# Mutational analysis of a minibinder against acyl carrier protein

The target was an acyl carrier protein from Alphaproteobacteria, a member of the family that carries growing acyl chains during fatty acid synthesis. The binding site centered on a helix in which hydrophobic side chains lay among acidic ones, and extended into the flanking loops.

Target sequence: MNILKVVQEIVAGQISRDPAEITEKTSLEEAGYDSLDVLETIFAIEERFKIRVPFDANDPRVKELKTVGDIARIVESALGEKAPA

Starting minibinder, 81 residues: SPEAARERQAQKNAVYRDKMIRELRALKELVLPEHEPTVDRLIEMLQTVDLNDEEELLGTAVPVHAGKMELKAKVRERLAQ

Predicted starting complex, target first:
Amino acid sequence: MNILKVVQEIVAGQISRDPAEITEKTSLEEAGYDSLDVLETIFAIEERFKIRVPFDANDPRVKELKTVGDIARIVESALGEKAPA
Amino acid sequence: SPEAARERQAQKNAVYRDKMIRELRALKELVLPEHEPTVDRLIEMLQTVDLNDEEELLGTAVPVHAGKMELKAKVRERLAQ
């Protein structure tokens, strides 16, 4: 399962860009991505993989998300896949 | 301008709210009749949100999404039988 690629596709769709333009280093702030956009991205991931990501929109970690890669890491951690141990 | 930024944000919030409502309306067609009032309650929660208050929208969207996912899971399980 390629979480980063899925996140890239979802983010690209939300900001109307080609997925090829989105990388793990793409800045959420520069893309105009606010907390609602992050939440919607997490929701889309939960629906696509039929999982629950333990994610709270008021979680301080949400405010620390800076890049597309940060979203992918939170999801990977929640799924227990490629956890940075 | 600050006014233009607020208008863009309110429009963005409205798009998200309306998208969630459309998804719930589609879900209502799939649930058992006994669950239709639950879908209607989720829609009403979204309809009463102040779109100028992003925190209120976020605080409403989370439980609405959770309810939607729970109902969708029940539909999938039933149809798989």

All structures and effects on binding described here came from computation rather than experiment.

In the starting model, the binder's first and third helices faced the target. Binder residues Tyr16, Leu57, Leu58, Val62 and His65 covered a hydrophobic strip formed by target Leu36, Leu39 and Phe43. Around it, binder lysines 12, 19, 68 and 72 paired with target carboxylates. Each trial was built on and compared with the reference, the best design so far, which at first was the starting sequence.

## Trial 1: V62F

V62F, in the third helix, was predicted to be tolerated, and the reference was retained. Binder Val62 lay against target Leu39 and Phe43. Phenylalanine kept both contacts and also reached target Phe55, Asp56 and Ala57. There was evidently room for a ring, but the wider contact brought no advantage.

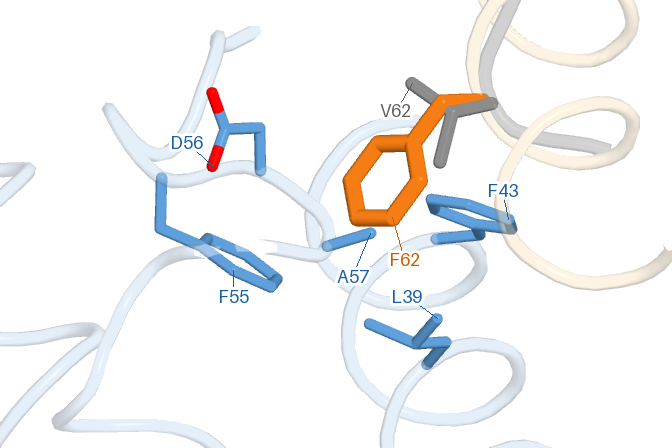
V62F beside target Leu39, Phe43, Phe55, Asp56 and Ala57, with the old side chain gray, the new one orange and target residues blue. Throughout, dashed lines are the polar contacts of just the one model drawn; some don't hold up in repeat predictions, and the text doesn't count them.

## Trial 2: Y16L/H65I

The calculation strongly disfavored Y16L/H65I. Binder Tyr16, in the first helix, had rested on target Leu36 and Glu40, while His65, in the third, had met target Phe43 and Glu47 and hydrogen-bonded to Glu46. The variant could not be placed reliably on the target. Losing two rings and a hydrogen bond was a plausible cause, but the mutations' effects could not be separated.

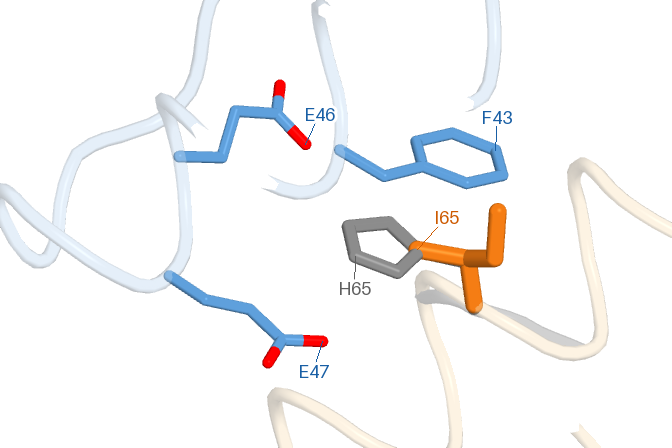
H65I overlaid on the reference pose, with target Phe43, Glu46 and Glu47.

## Trial 3: K12Q

The single mutation K12Q was predicted to be severely damaging. From the first helix, binder Lys12 had formed salt bridges with target Asp34 and Asp37 and a hydrogen bond to the backbone of Gly32. Glutamine can donate hydrogen bonds but carries no charge, and it gave no dependable binding mode. This suggested that the acidic patch needed a positive partner.

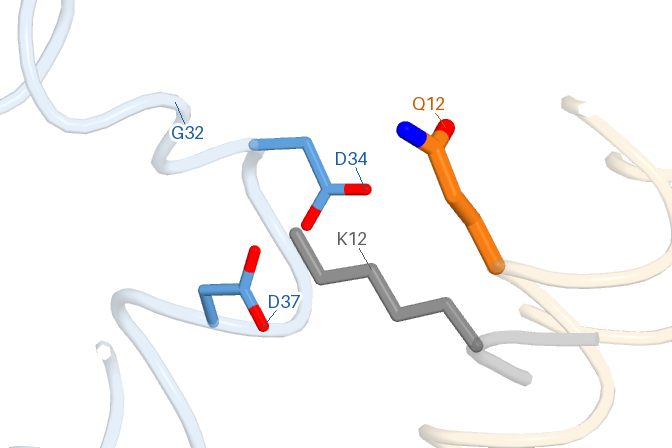
K12Q with target Gly32, Asp34 and Asp37.

## Trial 4: K72L

K72L was neutral in the calculation and was not kept. Binder Lys72, in the third helix, had formed a salt bridge with target Glu47, whereas leucine made no lasting contact. The bridge may have been dispensable because binder Lys68 also paired with that glutamate.

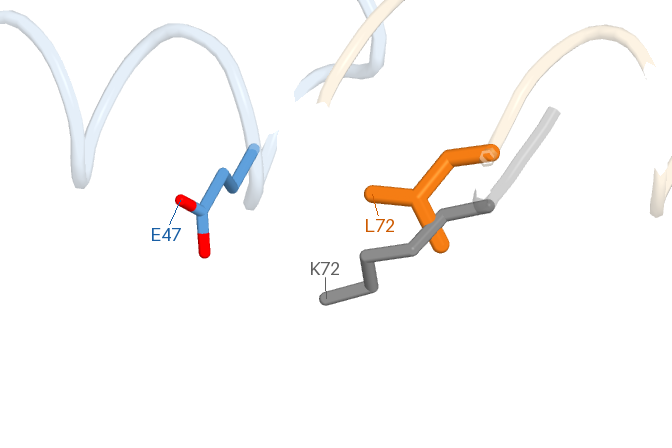
K72L with target Glu47.

## Trial 5: H65L

H65L was disfavored by the calculation. Leucine might suit the ring of target Phe43, but it could not replace the hydrogen bond from binder His65 to target Glu46, and the modelled complex became uncertain. A nonpolar side chain was probably a poor match for a position bordered by two carboxylates.

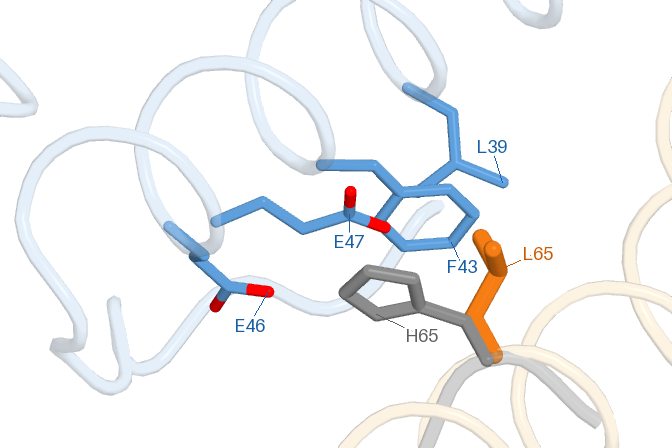
H65L superimposed on the reference pose, with target Leu39, Phe43, Glu46 and Glu47.

## Trial 6: K12L/A66Q

Together, K12L and A66Q were predicted to be highly damaging. Leucine removed the charge that binder Lys12 had offered to target Asp34 and Asp37, while glutamine enlarged a third-helix residue that had only grazed target Arg52. No convincing complex emerged. The result agreed with K12Q, although A66Q may also have contributed.

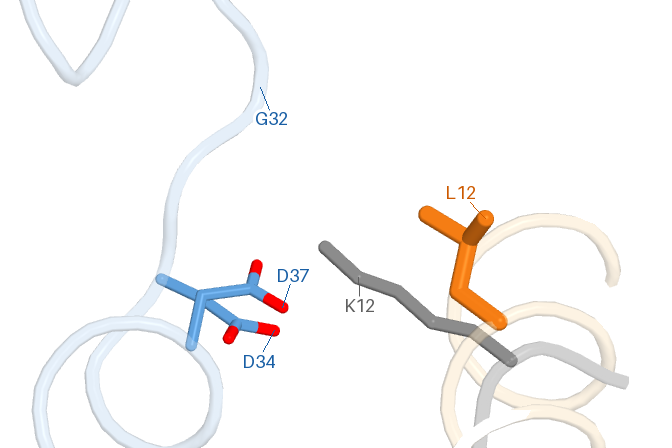
K12L with target Gly32, Asp34 and Asp37.

## Trial 7: K12R

K12R was predicted to be tolerated, without displacing the reference. Binder Arg12 only brushed target Asp34 and reproduced neither the salt bridges nor the hydrogen bond of lysine. Set beside K12Q, this implied that positive charge near the acidic patch mattered more than the exact geometry of pairing.

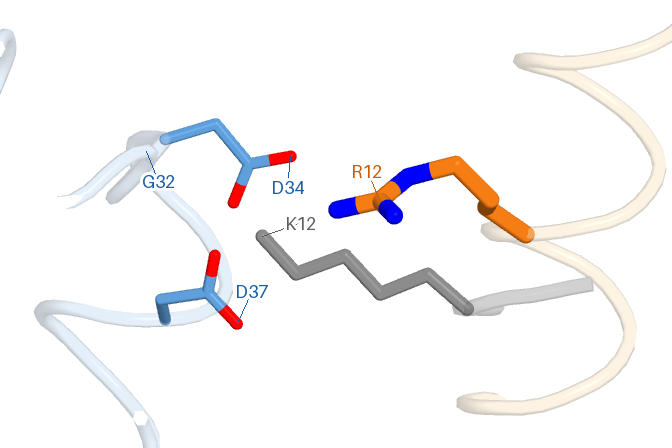
K12R with target Gly32, Asp34 and Asp37.

## Trial 8: N13V/H65F

The pair N13V/H65F was heavily disfavored by the calculation. Binder Asn13, in the first helix, had made only marginal contact with target Leu36. Phenylalanine at binder position 65 preserved a ring but lacked the nitrogen atoms that let histidine bond to target Glu46. That loss may help explain why the variant had no reliable placement, though neither mutation was tested alone.

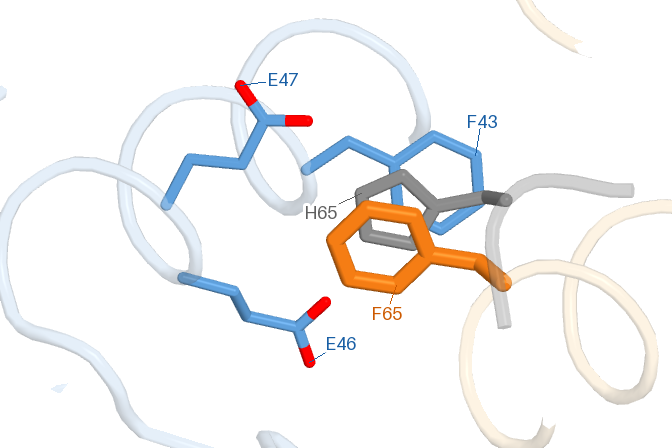
H65F with target Phe43, Glu46 and Glu47.

## Trial 9: Q9I/A61K

Q9I/A61K was predicted to be very damaging. Isoleucine could not retain the hydrogen bond from binder Gln9, in the first helix, to target Asp34. In the third helix, binder Ala61 had lightly touched target Leu39 and Phe43, so lysine introduced bulk and charge beside hydrophobic groups. Either change could have accounted for the poorly defined complex.

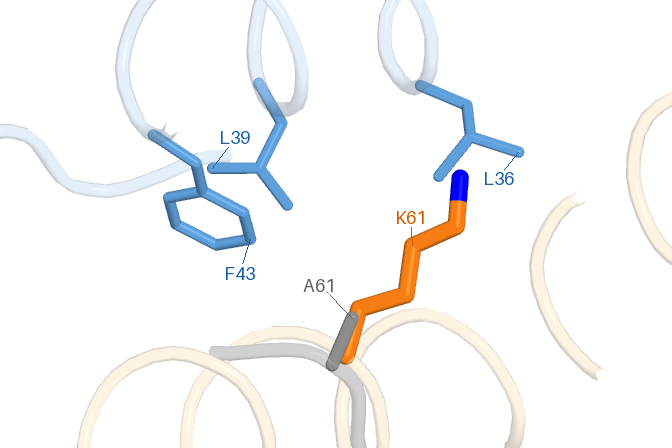
A61K laid onto the reference pose, with target Leu36, Leu39 and Phe43.

## Trial 10: H65E

The calculation disfavored H65E. Glutamate would have brought a negative charge to the spot where binder His65 met target Glu46 and Glu47. Repulsion was a likely explanation, although the model offered no trustworthy arrangement in which to examine it. Polarity alone appeared insufficient here.

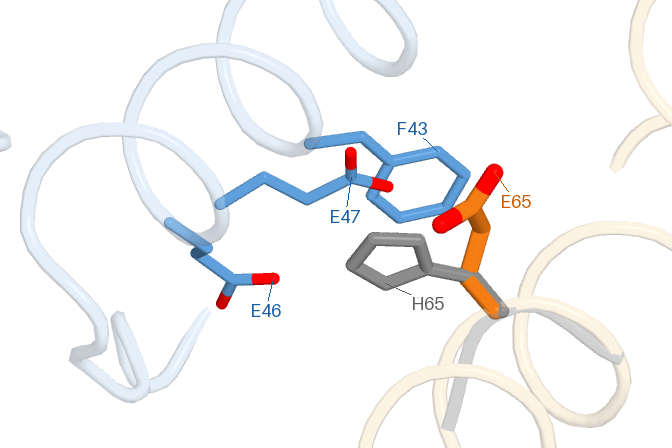
H65E overlaid on the reference pose, with target Phe43, Glu46 and Glu47.

## Trial 11: L57W/M69W

Introducing two tryptophans into the third helix, L57W/M69W, was predicted to be damaging. Binder Leu57 had rested against target Leu36, and binder Met69 against target Glu46. The variant's contacts could not be assigned with confidence. One or both rigid indole rings may have fitted less well than the smaller, more adaptable chains they replaced.

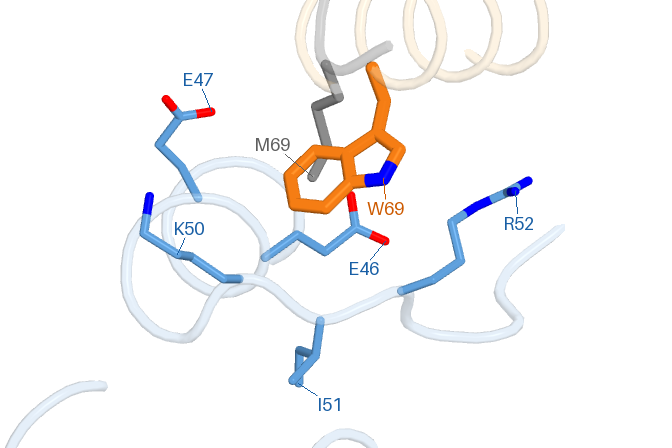
M69W with target Glu46, Glu47, Lys50, Ile51 and Arg52.

## Trial 12: Q47E/H65Q

Q47E/H65Q was predicted to be tolerated, and the reference stood. Binder position 47, in the second helix, made no persistent target contact in either form. Binder Gln65 stayed against target Phe43 and hydrogen-bonded to Glu46 and Glu47, while binder Asn13 settled against target Leu36. Unlike leucine or glutamate, glutamine has a side chain that donates hydrogen bonds, which probably let it stand in for histidine.

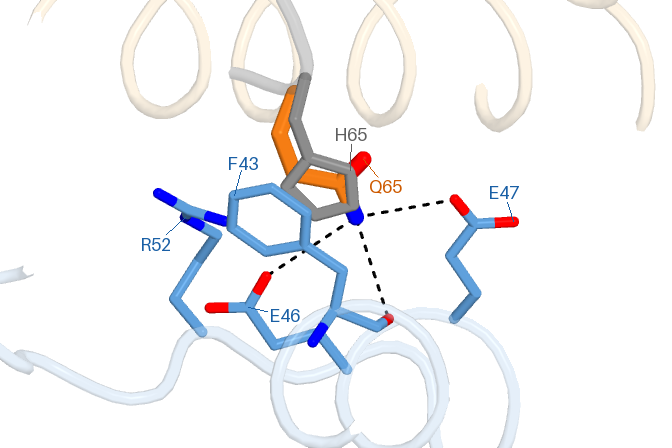
H65Q with target Phe43, Glu46, Glu47 and Arg52.

## Trial 13: A4E

A4E made no appreciable difference to the calculation and was not adopted. Neither alanine nor glutamate engaged the target from this position near the start of the binder's first helix, consistent with a site outside the interface.

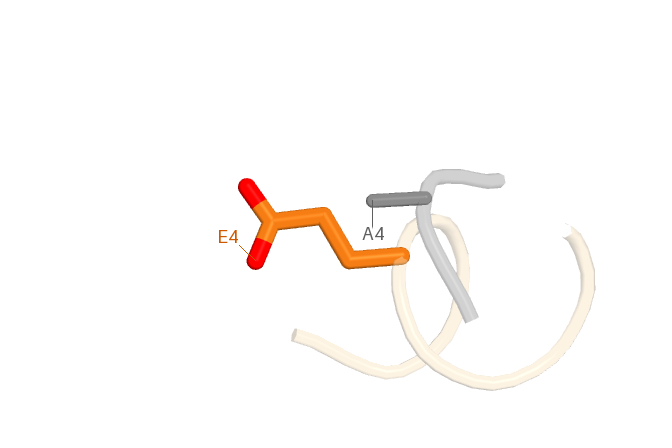
A4E, with no target residue near enough to be drawn.

## Trial 14: Q9Y/H65L

Q9Y/H65L was strongly disfavored by the calculation. It replaced two hydrogen-bonding binder residues, Gln9 opposite target Asp34 and His65 opposite target Glu46, and left the binding mode unresolved. H65L alone had cost less, suggesting that the bulky tyrosine added a penalty, at least in this combination.

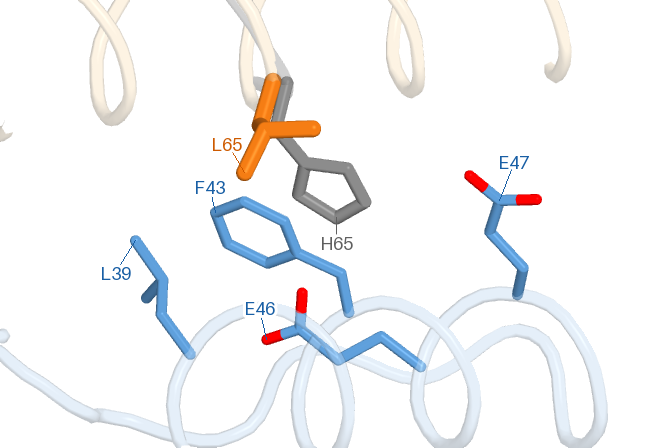
H65L laid onto the reference pose, with target Leu39, Phe43, Glu46 and Glu47.

## Trial 15: E54Q/H65Q

E54Q/H65Q was favored by the calculation and became the reference. Binder Glu54, in the third helix, had held a negative charge close to target Asp34, whereas neutral Gln54 lightly touched target Asp34, Ser35 and Leu36. Binder Gln65 preserved the contact with target Phe43 and the hydrogen bond to Glu46. Because the earlier pair containing H65Q had been neutral, relief of repulsion at position 54 was a reasonable interpretation. E54Q was not tested alone, however, so the gain belonged to the pair.

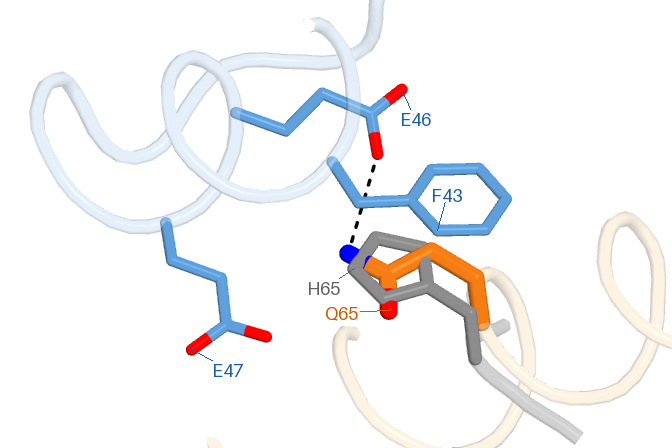
H65Q with target Phe43, Glu46 and Glu47.

## Trial 16: P63E

P63E was predicted to be advantageous and was carried forward. Neither residue made steady contact with the target, and binder Tyr16 lost a contact with target Phe43 that it had made in the reference, so the contacts did not explain the gain. Proline lacks the amide hydrogen needed for regular helical bonding, and replacing it may have steadied the third helix, which supplied much of the interface.

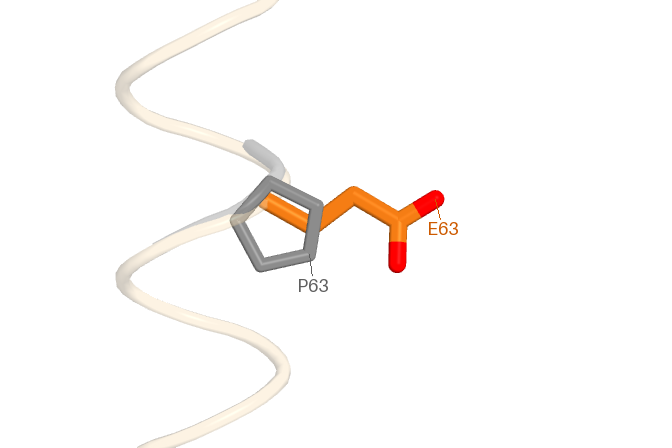
P63E, with no target residue close enough to be shown.

## Trial 17: Q47E

On its own, Q47E was neither favored nor disfavored by the calculation, and it was left out. This second-helix position of the binder again formed no stable target contact as either amide or carboxylate. The result suggested that it had also been a bystander in trial 12.

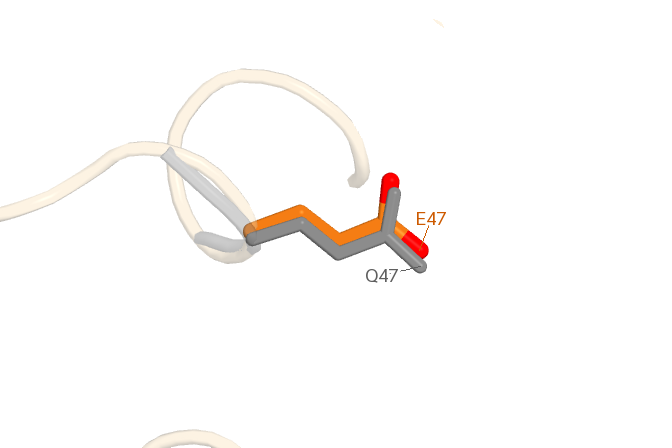
Binder mutation Q47E, with no target residue within drawing range.

## Trial 18: Y16F

The calculation favored Y16F, which was incorporated into the reference. Binder Phe16 kept tyrosine's contacts with target Leu36 and Glu40 and added Phe43. Binder Met20 also came against target Phe43, and binder Glu55 gained a backbone hydrogen bond with target Asn58. Binder Leu58 exchanged its contacts with target Ser35 and Leu39 for one with Ala57. Removing the hydroxyl probably let the ring sit more comfortably on the hydrophobic strip, with adjustments spreading across the interface.

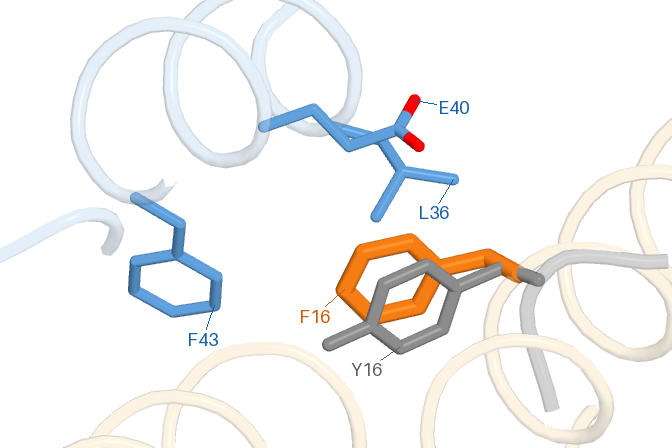
Y16F with target Leu36, Glu40 and Phe43.

## The final design: Y16F/E54Q/P63E/H65Q

The best design of the series carried Y16F/E54Q/P63E/H65Q. The calculation favored it over the starting sequence by a wide margin, and its interface was modelled with confidence.

Final sequence: SPEAARERQAQKNAVFRDKMIRELRALKELVLPEHEPTVDRLIEMLQTVDLNDQEELLGTAVEVQAGKMELKAKVRERLAQ

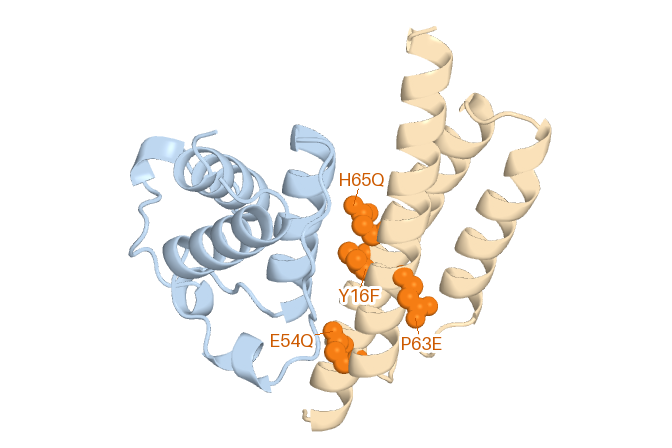
The final complex, with the target pale blue, the binder pale orange and side chains that differ from the start as orange spheres.

## What the target asked of a binder

The predictions favored nonpolar cover for target Leu36, Leu39 and Phe43, supplied by binder Phe16, Met20, Leu58, Ala61 and Val62. Phenylalanine was preferred to tyrosine at position 16. Extra bulk offered no predicted benefit: it was neutral at position 62, and pairs of mutations that enlarged position 61, or 57 and 69, were disfavored.

Around this strip, the predictions favored partners for the target's carboxylates. Binder position 12 appeared to need a positive charge, from lysine or arginine, near target Asp34 and Asp37. Binder Lys19 paired with target Glu40, and binder Lys68 and Lys72 with target Glu47, although Lys72 was replaceable. Binder position 65 suited histidine or glutamine, which could both lie against target Phe43 and donate a hydrogen bond to Glu46.

The clearest changes to avoid were loss of the charge at binder position 12 and a nonpolar or acidic side chain at 65. The predictions also favored glutamate over proline at position 63 within the third helix and, more tentatively, a neutral amide over an acid at position 54, opposite target Asp34.